Researcher: An arginine on a helix near the start of our target, a flavin reductase from Pseudomonadota, meets the CDR3 loop of a nanobody.

The target is MPELNPAEFRHAASRFTTGVTVITSLARNKEIIGMTANSFMTVSLSPPTVLVSVMNGRTLNAIEHSGKFAINVLPAAAKDISNHFAGRPVPGLTPDFAKSRGMPKLKEAIAYFDCRIEKFIQVADHTLLVAKVNDCCYKDVEDPLIFFSSQYHSLNAEI

The starting nanobody, numbered sequentially, is QVQLVESGGGLVQAGGSLRLSCAASGFTYDNLFYWWYRQAPGKEREWVAAINTGSGDTWYADSVKGRFTISRDNAKNTVYLQMNSLKPEDTAVYYCNVSGADVNRPYFSYWGQGTQVTVSA

This is the structural model for those sequences.
């Protein structure tokens, strides 16, 4: 059978709408490190468990070392923050972090999950991070950043 | 700022060879997918080949398997399409496209301007 065309797979995947997150942790030298991801999902309410899929790289290495990370859900206005942590630097942008007892929390985040690793599952060039949530918080008033059809969007009207 | 520069197109007789280049700049990702597409006049753009520059994996459309080879020069941040045994039906504008290799990140995708390949009978 012919091998699946990676362009077809990527285009089909782009039809699934997601929010946008920044996964943050601390490197061994205590530097704040992060990466943009749209693979976040909740797994269980009891115990509070989440999952995110991350590619090999500096952020994964930091999480493998510390066993800890945070998930920062981005608001609609934070396109530049998303680009920054996706390797598309924005001139003059310095991400702003709030005080946190846990892993780094972006000041703009509309939801925050402080996580400890329960299980690493390596799948091809990604690792699934199954994690327990130590603490979380949220804001009610700001709309989320949305990713669909390979573009950023904001919410429109309720149906 | 992302830039893609294609080069290497031209006129060649059937059975001949050409090597296309796609040089990219402005990325900070470790892993990228490069795509070659082509579009003949009056036809839809069709996919030709792809490479994941991190893993080295390659993929080819059935119409070019065994004749075309995609490769990478890491030092030059450049991807090549070696086209051998060219046929008149390979005549098209060839486009380079680059994107991040990670389907679990918000996407970027950039197109080059294209380079013309003409294969005479």
């Amino acid at each position: 059978m012919p091998e699946l065309n990676p362009a077809e797979f990527r285009h089909a995947a782009s039809r699934f709408t997601t929010g946008v997150t920044v996964i943050t942790s601390l490197a061994r030298n205590k530097e704040i490190i992060g990466m943009t991801a749209n693979s976040f999902m909740t797994v269980s309410l009891s115990p509070p468990t989440v999952l995110v899929s991350v590619m090999n790289g500096r952020t994964l290495n930091a999480i493998e070392h510390s066993g800890k990370f945070a998930i920062n859900v981005l608001p609609a206005a934070a396109k530049d923050i998303s680009n920054h942590f996706a390797g598309r630097p924005v001139p003059g942008l310095t991400p702003d972090f709030a005080k946190s007892r846990g892993m780094p929390k972006l000041k703009e985040a509309i939801a925050y999950f402080d996580c400890r690793i329960e299980k690493f599952i390596q799948v091809a060039d990604h690792t699934l991070l199954v994690a327990k949530v130590n603490d979380c918080c949220y804001k009610d008033v700001e709309d989320p950043l949305i990713f669909f059809s390979s573009q950023y969007h904001s919410l429109n009207a309720e149906i | 700022q992302v830039q893609l520069v294609e080069s290497g197109g031209g006129l060649v007789q059937a059975g001949g060879s050409l090597r296309l280049s796609c040089a990219a700049s402005g990325f900070t990702y470790d892993n990228l997918f490069y795509w070659w597409y082509r579009q003949a006049p009056g036809k839809e753009r069709e996919w030709v080949a792809a490479i994941n520059t991190g893993s080295g994996d390659t993929w080819y459309a059935d119409s070019v398997k065994g004749r075309f080879t995609i490769s990478r020069d890491n030092a030059k941040n450049t991807v090549y399409l070696q086209m051998n045994s060219l046929k008149p039906e390979d005549t098209a504008v060839y486009y380079c496209n680059v994107s991040g290799a990670d389907v679990n990140r918000p996407y970027f995708s950039y197109w080059g301007q294209g380079t013309q390949v003409t294969v005479s009978a």

Modeller: That arginine is the target's R10. Structures and outcomes here are all computed rather than measured, so they may be mistaken.

Researcher: Take V103I/Y107W in CDR3. V103 grazes target F9, R10 and N38, and Y107 lies against target F147 and S150. Should this variant bind worse than the start?

Modeller: No, it is predicted to bind better, and becomes the template. Both new side chains rest on target R10, and W107 keeps S150. More nonpolar surface against the arginine may help.

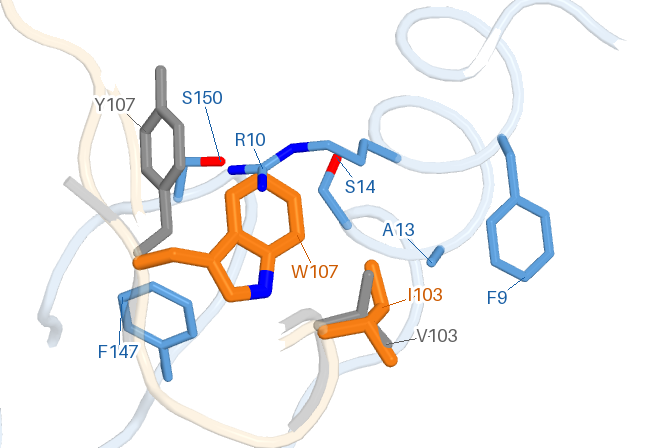
V103I/Y107W near target R10, F147 and S150, with old side chains gray, new ones orange and target residues blue. Here and below, any dashes link polar atoms that lie close in one sampled model; only those that persist from model to model count as bonds in the text.

Researcher: Would you expect F33V/D102Y to loosen the hold? F33 in CDR1 covers target P6, while D102 touches target M55 and hydrogen-bonds to H126.

Modeller: Yes, the modelled hold loosens, so the template stays. V33 has no steady contact, and Y102 only brushes target R10 and H126. Either loss could be responsible.

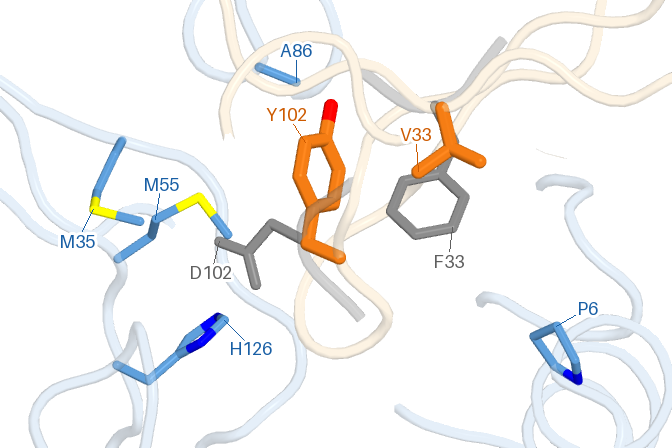
F33V/D102Y with target P6, M55 and H126.

Researcher: Would I regret ordering N31V/W59K/G100K? N31 touches target M55, W59 in CDR2 sits on target P6 and bonds to E3, and G100's backbone bonds to target R10.

Modeller: Probably, as predicted binding is far worse. No reliable pose emerges, so charge repulsion between K100 and target R10 is only a guess.

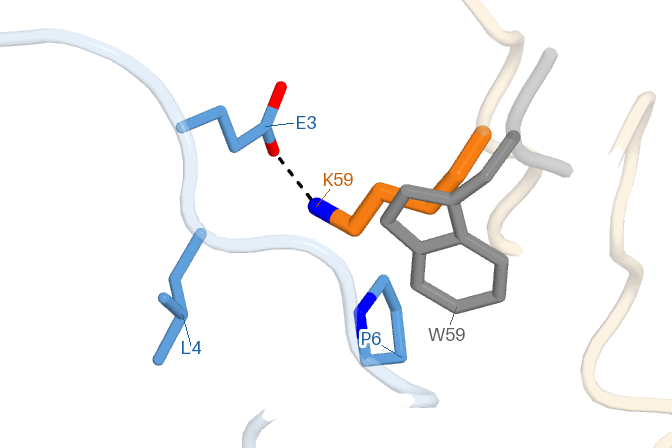
W59K beside target E3, L4 and P6.

Researcher: Should S99V/G100P/F108I bind worse than the template? S99 and G100's backbone hydrogen-bond to target R10, and F108 leans on target R88.

Modeller: No, it should bind far better, and is the new template. V99 and P100 both press against target R10, with the backbone bond intact, and I108 touches target R88 and Y152. Covering the arginine's carbon stem and stiffening the loop may both contribute, though no swap is isolated.

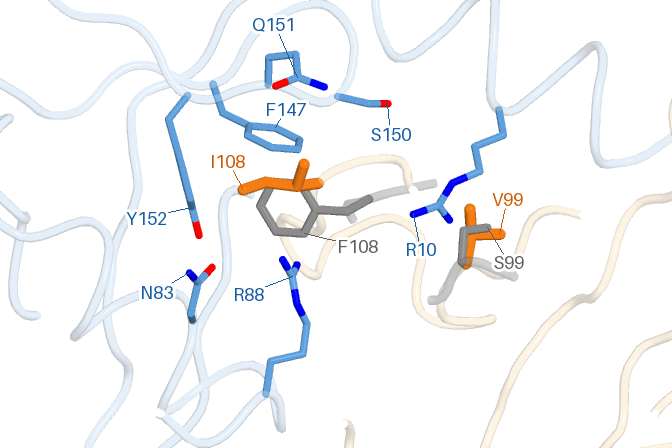
S99V/F108I among target R10, R88 and Y152.

Researcher: Would you expect V99S/W107Y/I108F to weaken the grip? V99 rests on target R10, W107 now on R88, and I108 on R88 and Y152.

Modeller: Yes, the predicted grip is far weaker. S99 and Y107 hydrogen-bond to target R10, but P100 stops packing there and F108 loses R88. Apparently those bonds cannot replace the nonpolar contacts, and proline alone is insufficient.

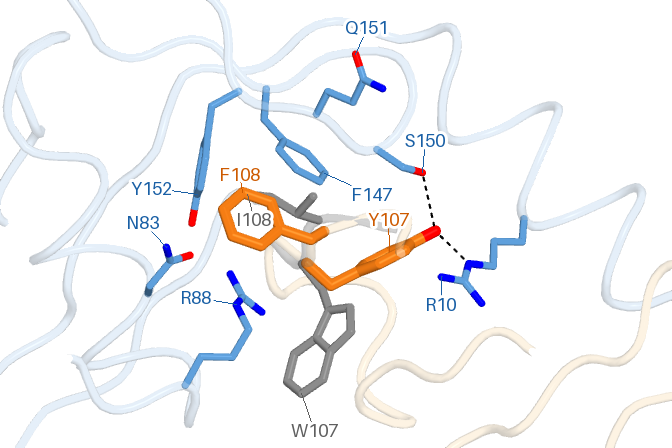
W107Y/I108F among target R10, R88, S150 and Y152.

Researcher: Is W59Y/N104S an order I'd regret? W59 covers target P6. N104 pairs backbones with target N38, touches S39 and bonds to S53 and H126.

Modeller: Probably, since computed binding is far worse. Y59 still covers target P6. S104 keeps similar bonds but loses S39, and binder P100 and I108 slip off target R10 and R88. The shorter residue may seat the loop less well.

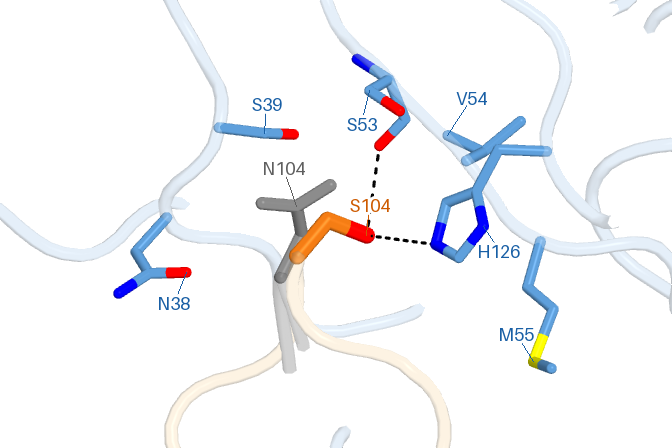
N104S among target N38, S39, S53 and H126.

Researcher: Should G26I/N104T/S109D bind worse? G26 in CDR1 skims target R88 and P89, N104 has those same contacts, and S109 pairs backbones with target S150.

Modeller: No, the prediction is about level, and the template stays. I26 finds no lasting partner, T104 keeps target N38, S39 and H126, and D109 forms a salt bridge with target R10. That gain may offset binder T28's lost bonds to target G87.

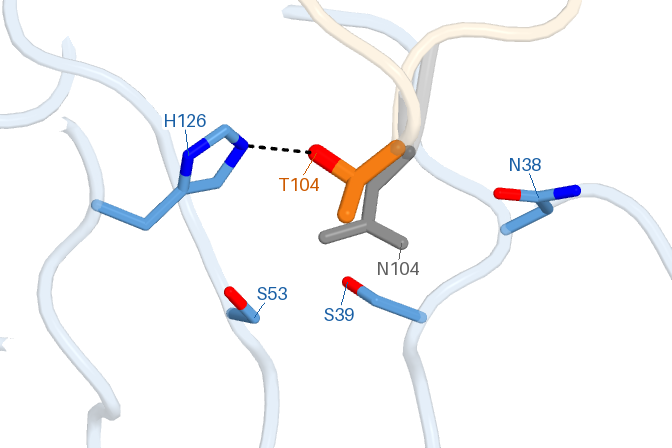
N104T among target N38, S39, S53 and H126.

Researcher: Would you expect P100E/D102E to loosen things? P100 packs against and bonds to target R10, and D102 meets target M55 and H126.

Modeller: Yes, greatly, in the prediction. There is no trustworthy pose to explain it, though both swaps add flexibility to a loop that may need a set shape.

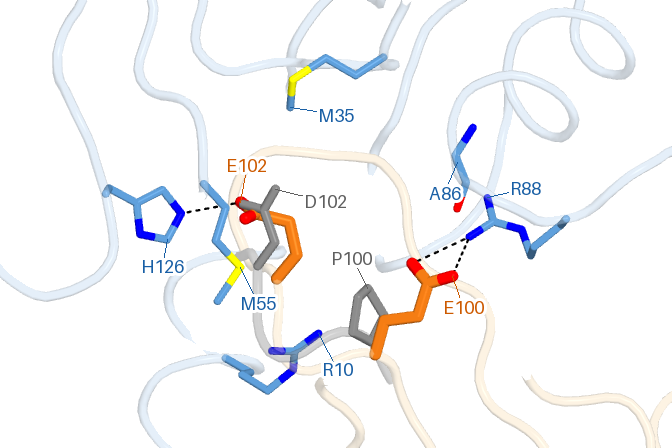
P100E/D102E near target R10, M55 and H126.

Researcher: Would I regret Y29G/W59M? Y29 in CDR1 pairs backbones with target G87, and W59 lies on target P6.

Modeller: Probably, because predicted binding worsens. M59 keeps target P6, but G29 has no stable contact. Glycine may leave that backbone too mobile to pair.

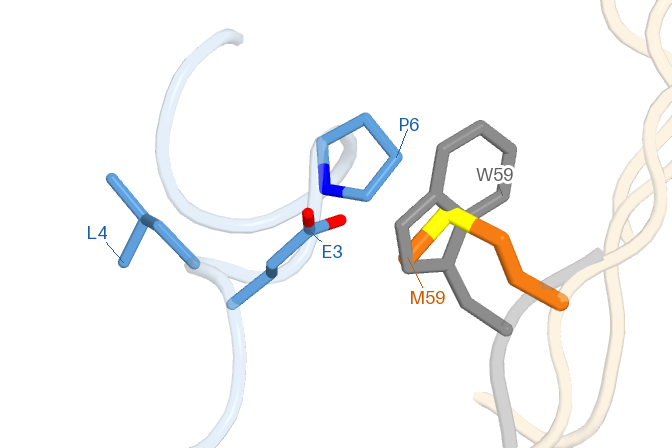
W59M beside target E3, L4 and P6.

Researcher: Should G26H/P100G/N104M bind worse? G26 skims target R88 and P89, P100 holds target R10, and N104 bonds to target N38, S53 and H126.

Modeller: Yes, it should bind far worse, with no dependable pose. Methionine cannot make asparagine's side-chain bonds, which may matter alongside losing the proline.

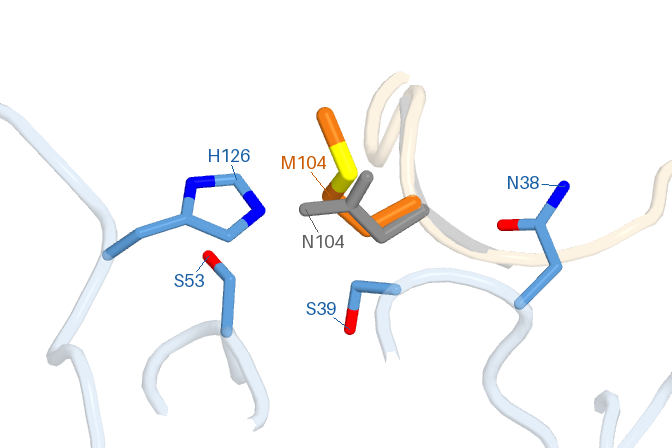
N104M among target N38, S39, S53 and H126.

Researcher: Would you expect G26R/P100V/D102L to slacken the hold? G26 lies near target R88, P100 on R10, and D102 against M55 and H126.

Modeller: Yes, the modelled hold is far looser and the pose uncertain. Leucine cannot hydrogen-bond to target H126 through its side chain, but any of the swaps could be at fault.

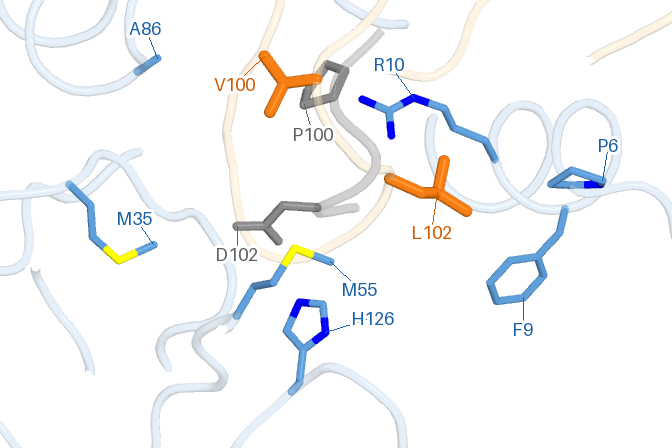
P100V/D102L laid onto the template's pose, near target R10, M55 and H126.

Researcher: Is F33Y/P106V/I108S one I'd regret? F33 covers target P6, P106 nestles among target V20, T36, A37, N38 and F147, and I108 touches target R88 and Y152.

Modeller: Not really. Predicted binding is about unchanged, and the template stays. Y33 keeps target P6, V106 fills the same pocket and adds Y152, and S108 hydrogen-bonds to R88. Each seems an adequate substitute.

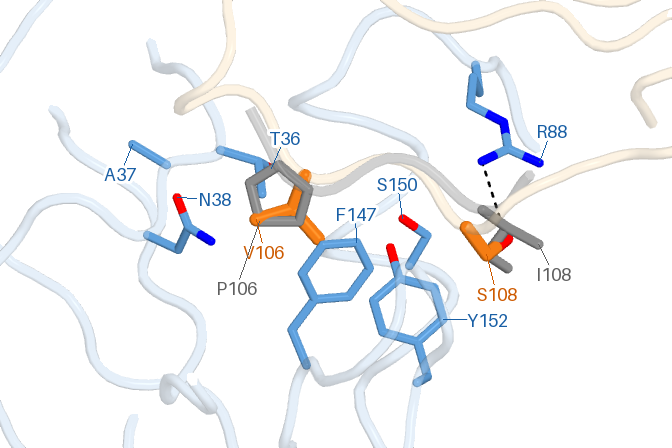
P106V/I108S among target T36, N38, R88, F147 and Y152.

Researcher: Should V99D/W107Y bind worse? V99 lies on target R10 and W107 on target R88.

Modeller: Yes, far worse by prediction. Both positions keep their partners, but D99 forms no salt bridge, and binder P100, I108 and S109 lose contacts. A poorly compensated charge or the smaller ring may unsettle the loop.

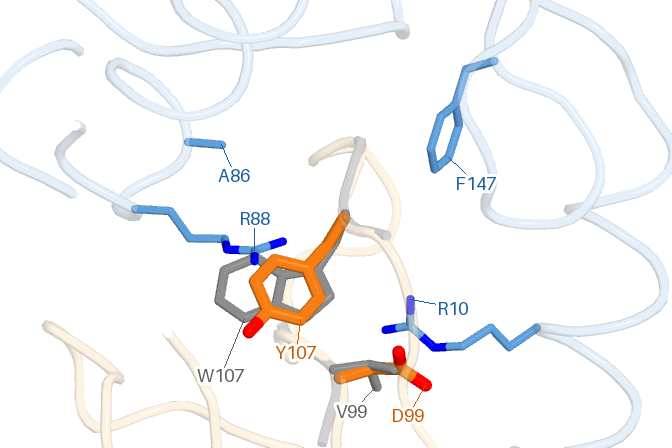
V99D/W107Y near target R10 and R88.

Researcher: Would you expect R105Y/I108L to loosen it? R105 bonds to the backbone of target F85 and A86, and I108 touches target R88 and Y152.

Modeller: Yes, the computed hold weakens greatly, and no convincing pose appears. Tyrosine may fail to replace arginine's several hydrogen-bond donors, though leucine could contribute.

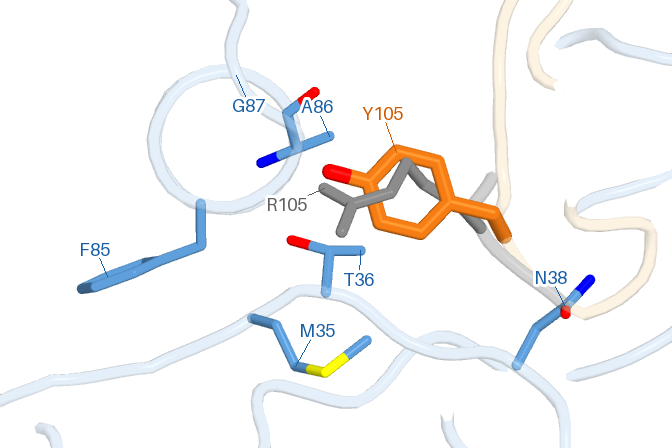
R105Y near target T36, F85 and A86.

Researcher: Would I regret T28Y/P106Q? T28 in CDR1 bonds to target G87 and touches P89, and P106 fills the pocket by target V20 and F147.

Modeller: Probably, as binding is predicted to be far worse. The pose is unresolved, but a long polar glutamine plausibly suits that pocket poorly.

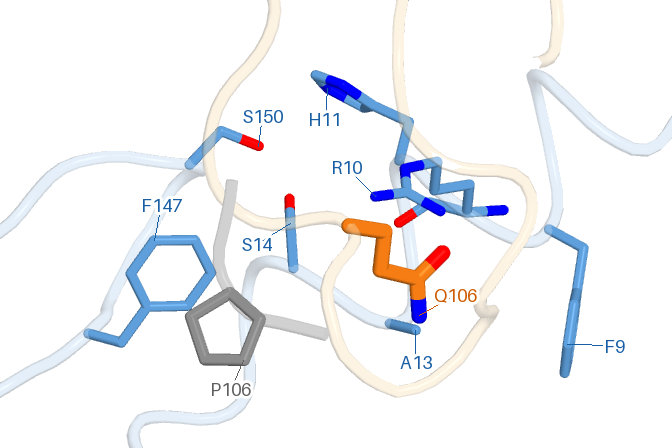
P106Q laid onto the template's pose, near target R10, F147 and S150.

Researcher: Should F33Y/W35L/S109T bind worse? F33 covers target P6, W35 covers P6 and A7, and S109 pairs backbones with target S150.

Modeller: No, it should bind about the same, so the template stays. Y33 and T109 keep their contacts, while L35 just grazes target A7. The large ring at binder position 35 seems dispensable here.

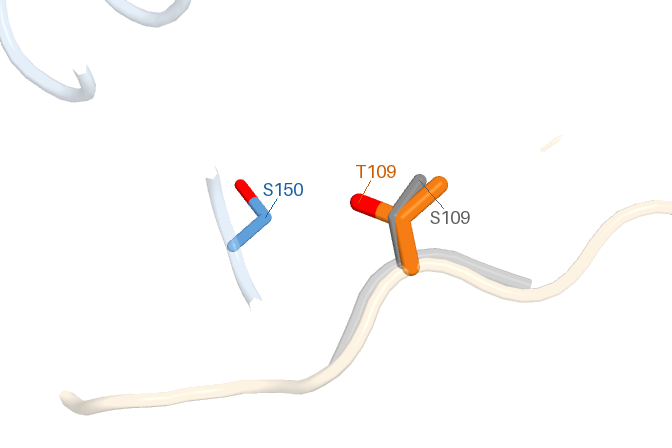
S109T beside target S150.

Researcher: Would you expect D102W/P106G to loosen the hold? D102 meets target M55 and H126, and P106 occupies the pocket by target V20 and F147.

Modeller: Yes, by a large predicted margin, with no credible pose. Tryptophan may crowd its site, and glycine would leave the pocket empty.

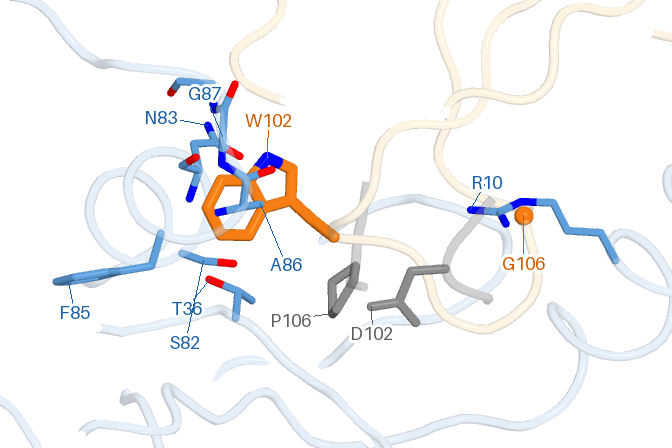
D102W/P106G laid onto the template's pose, near target R10, T36, A86 and R88.

Researcher: Which design comes out best, and what does this target want?

Modeller: The template with S99V/G100P/V103I/Y107W/F108I is predicted to bind far better than the start, with moderate confidence in its interface.

Its sequence is QVQLVESGGGLVQAGGSLRLSCAASGFTYDNLFYWWYRQAPGKEREWVAAINTGSGDTWYADSVKGRFTISRDNAKNTVYLQMNSLKPEDTAVYYCNVVPADINRPWISYWGQGTQVTVSA

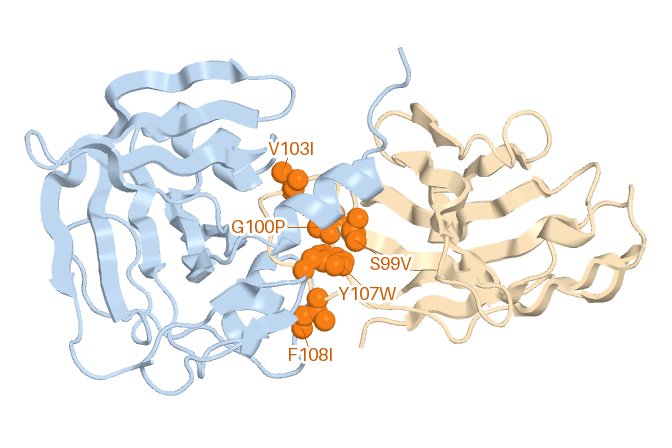
The final complex, target pale blue and binder pale orange, with changed side chains as orange spheres.

Modeller: These swaps all come in groups, so preferences at single positions are inferences. The predictions favor a CDR3 that lays nonpolar side chains against the target's arginines, with V99 and P100 on R10 and W107 on R88. Binder position 108 can meet R88 with isoleucine or a hydrogen-bonding serine.

They also favor binder D102 and asparagine or threonine at 104 toward target H126, R105 toward the backbone of target F85 and A86, and a compact proline or valine at 106 in the pocket by target V20 and F147. Outside CDR3, they favor aromatic rings at binder positions 33 and 59 over target P6, and Y29 beside target G87.

Avoid polar replacements at 99, giving up P100, enlarging D102, and glutamine or glycine at 106, since every variant carrying one of these is predicted to bind worse.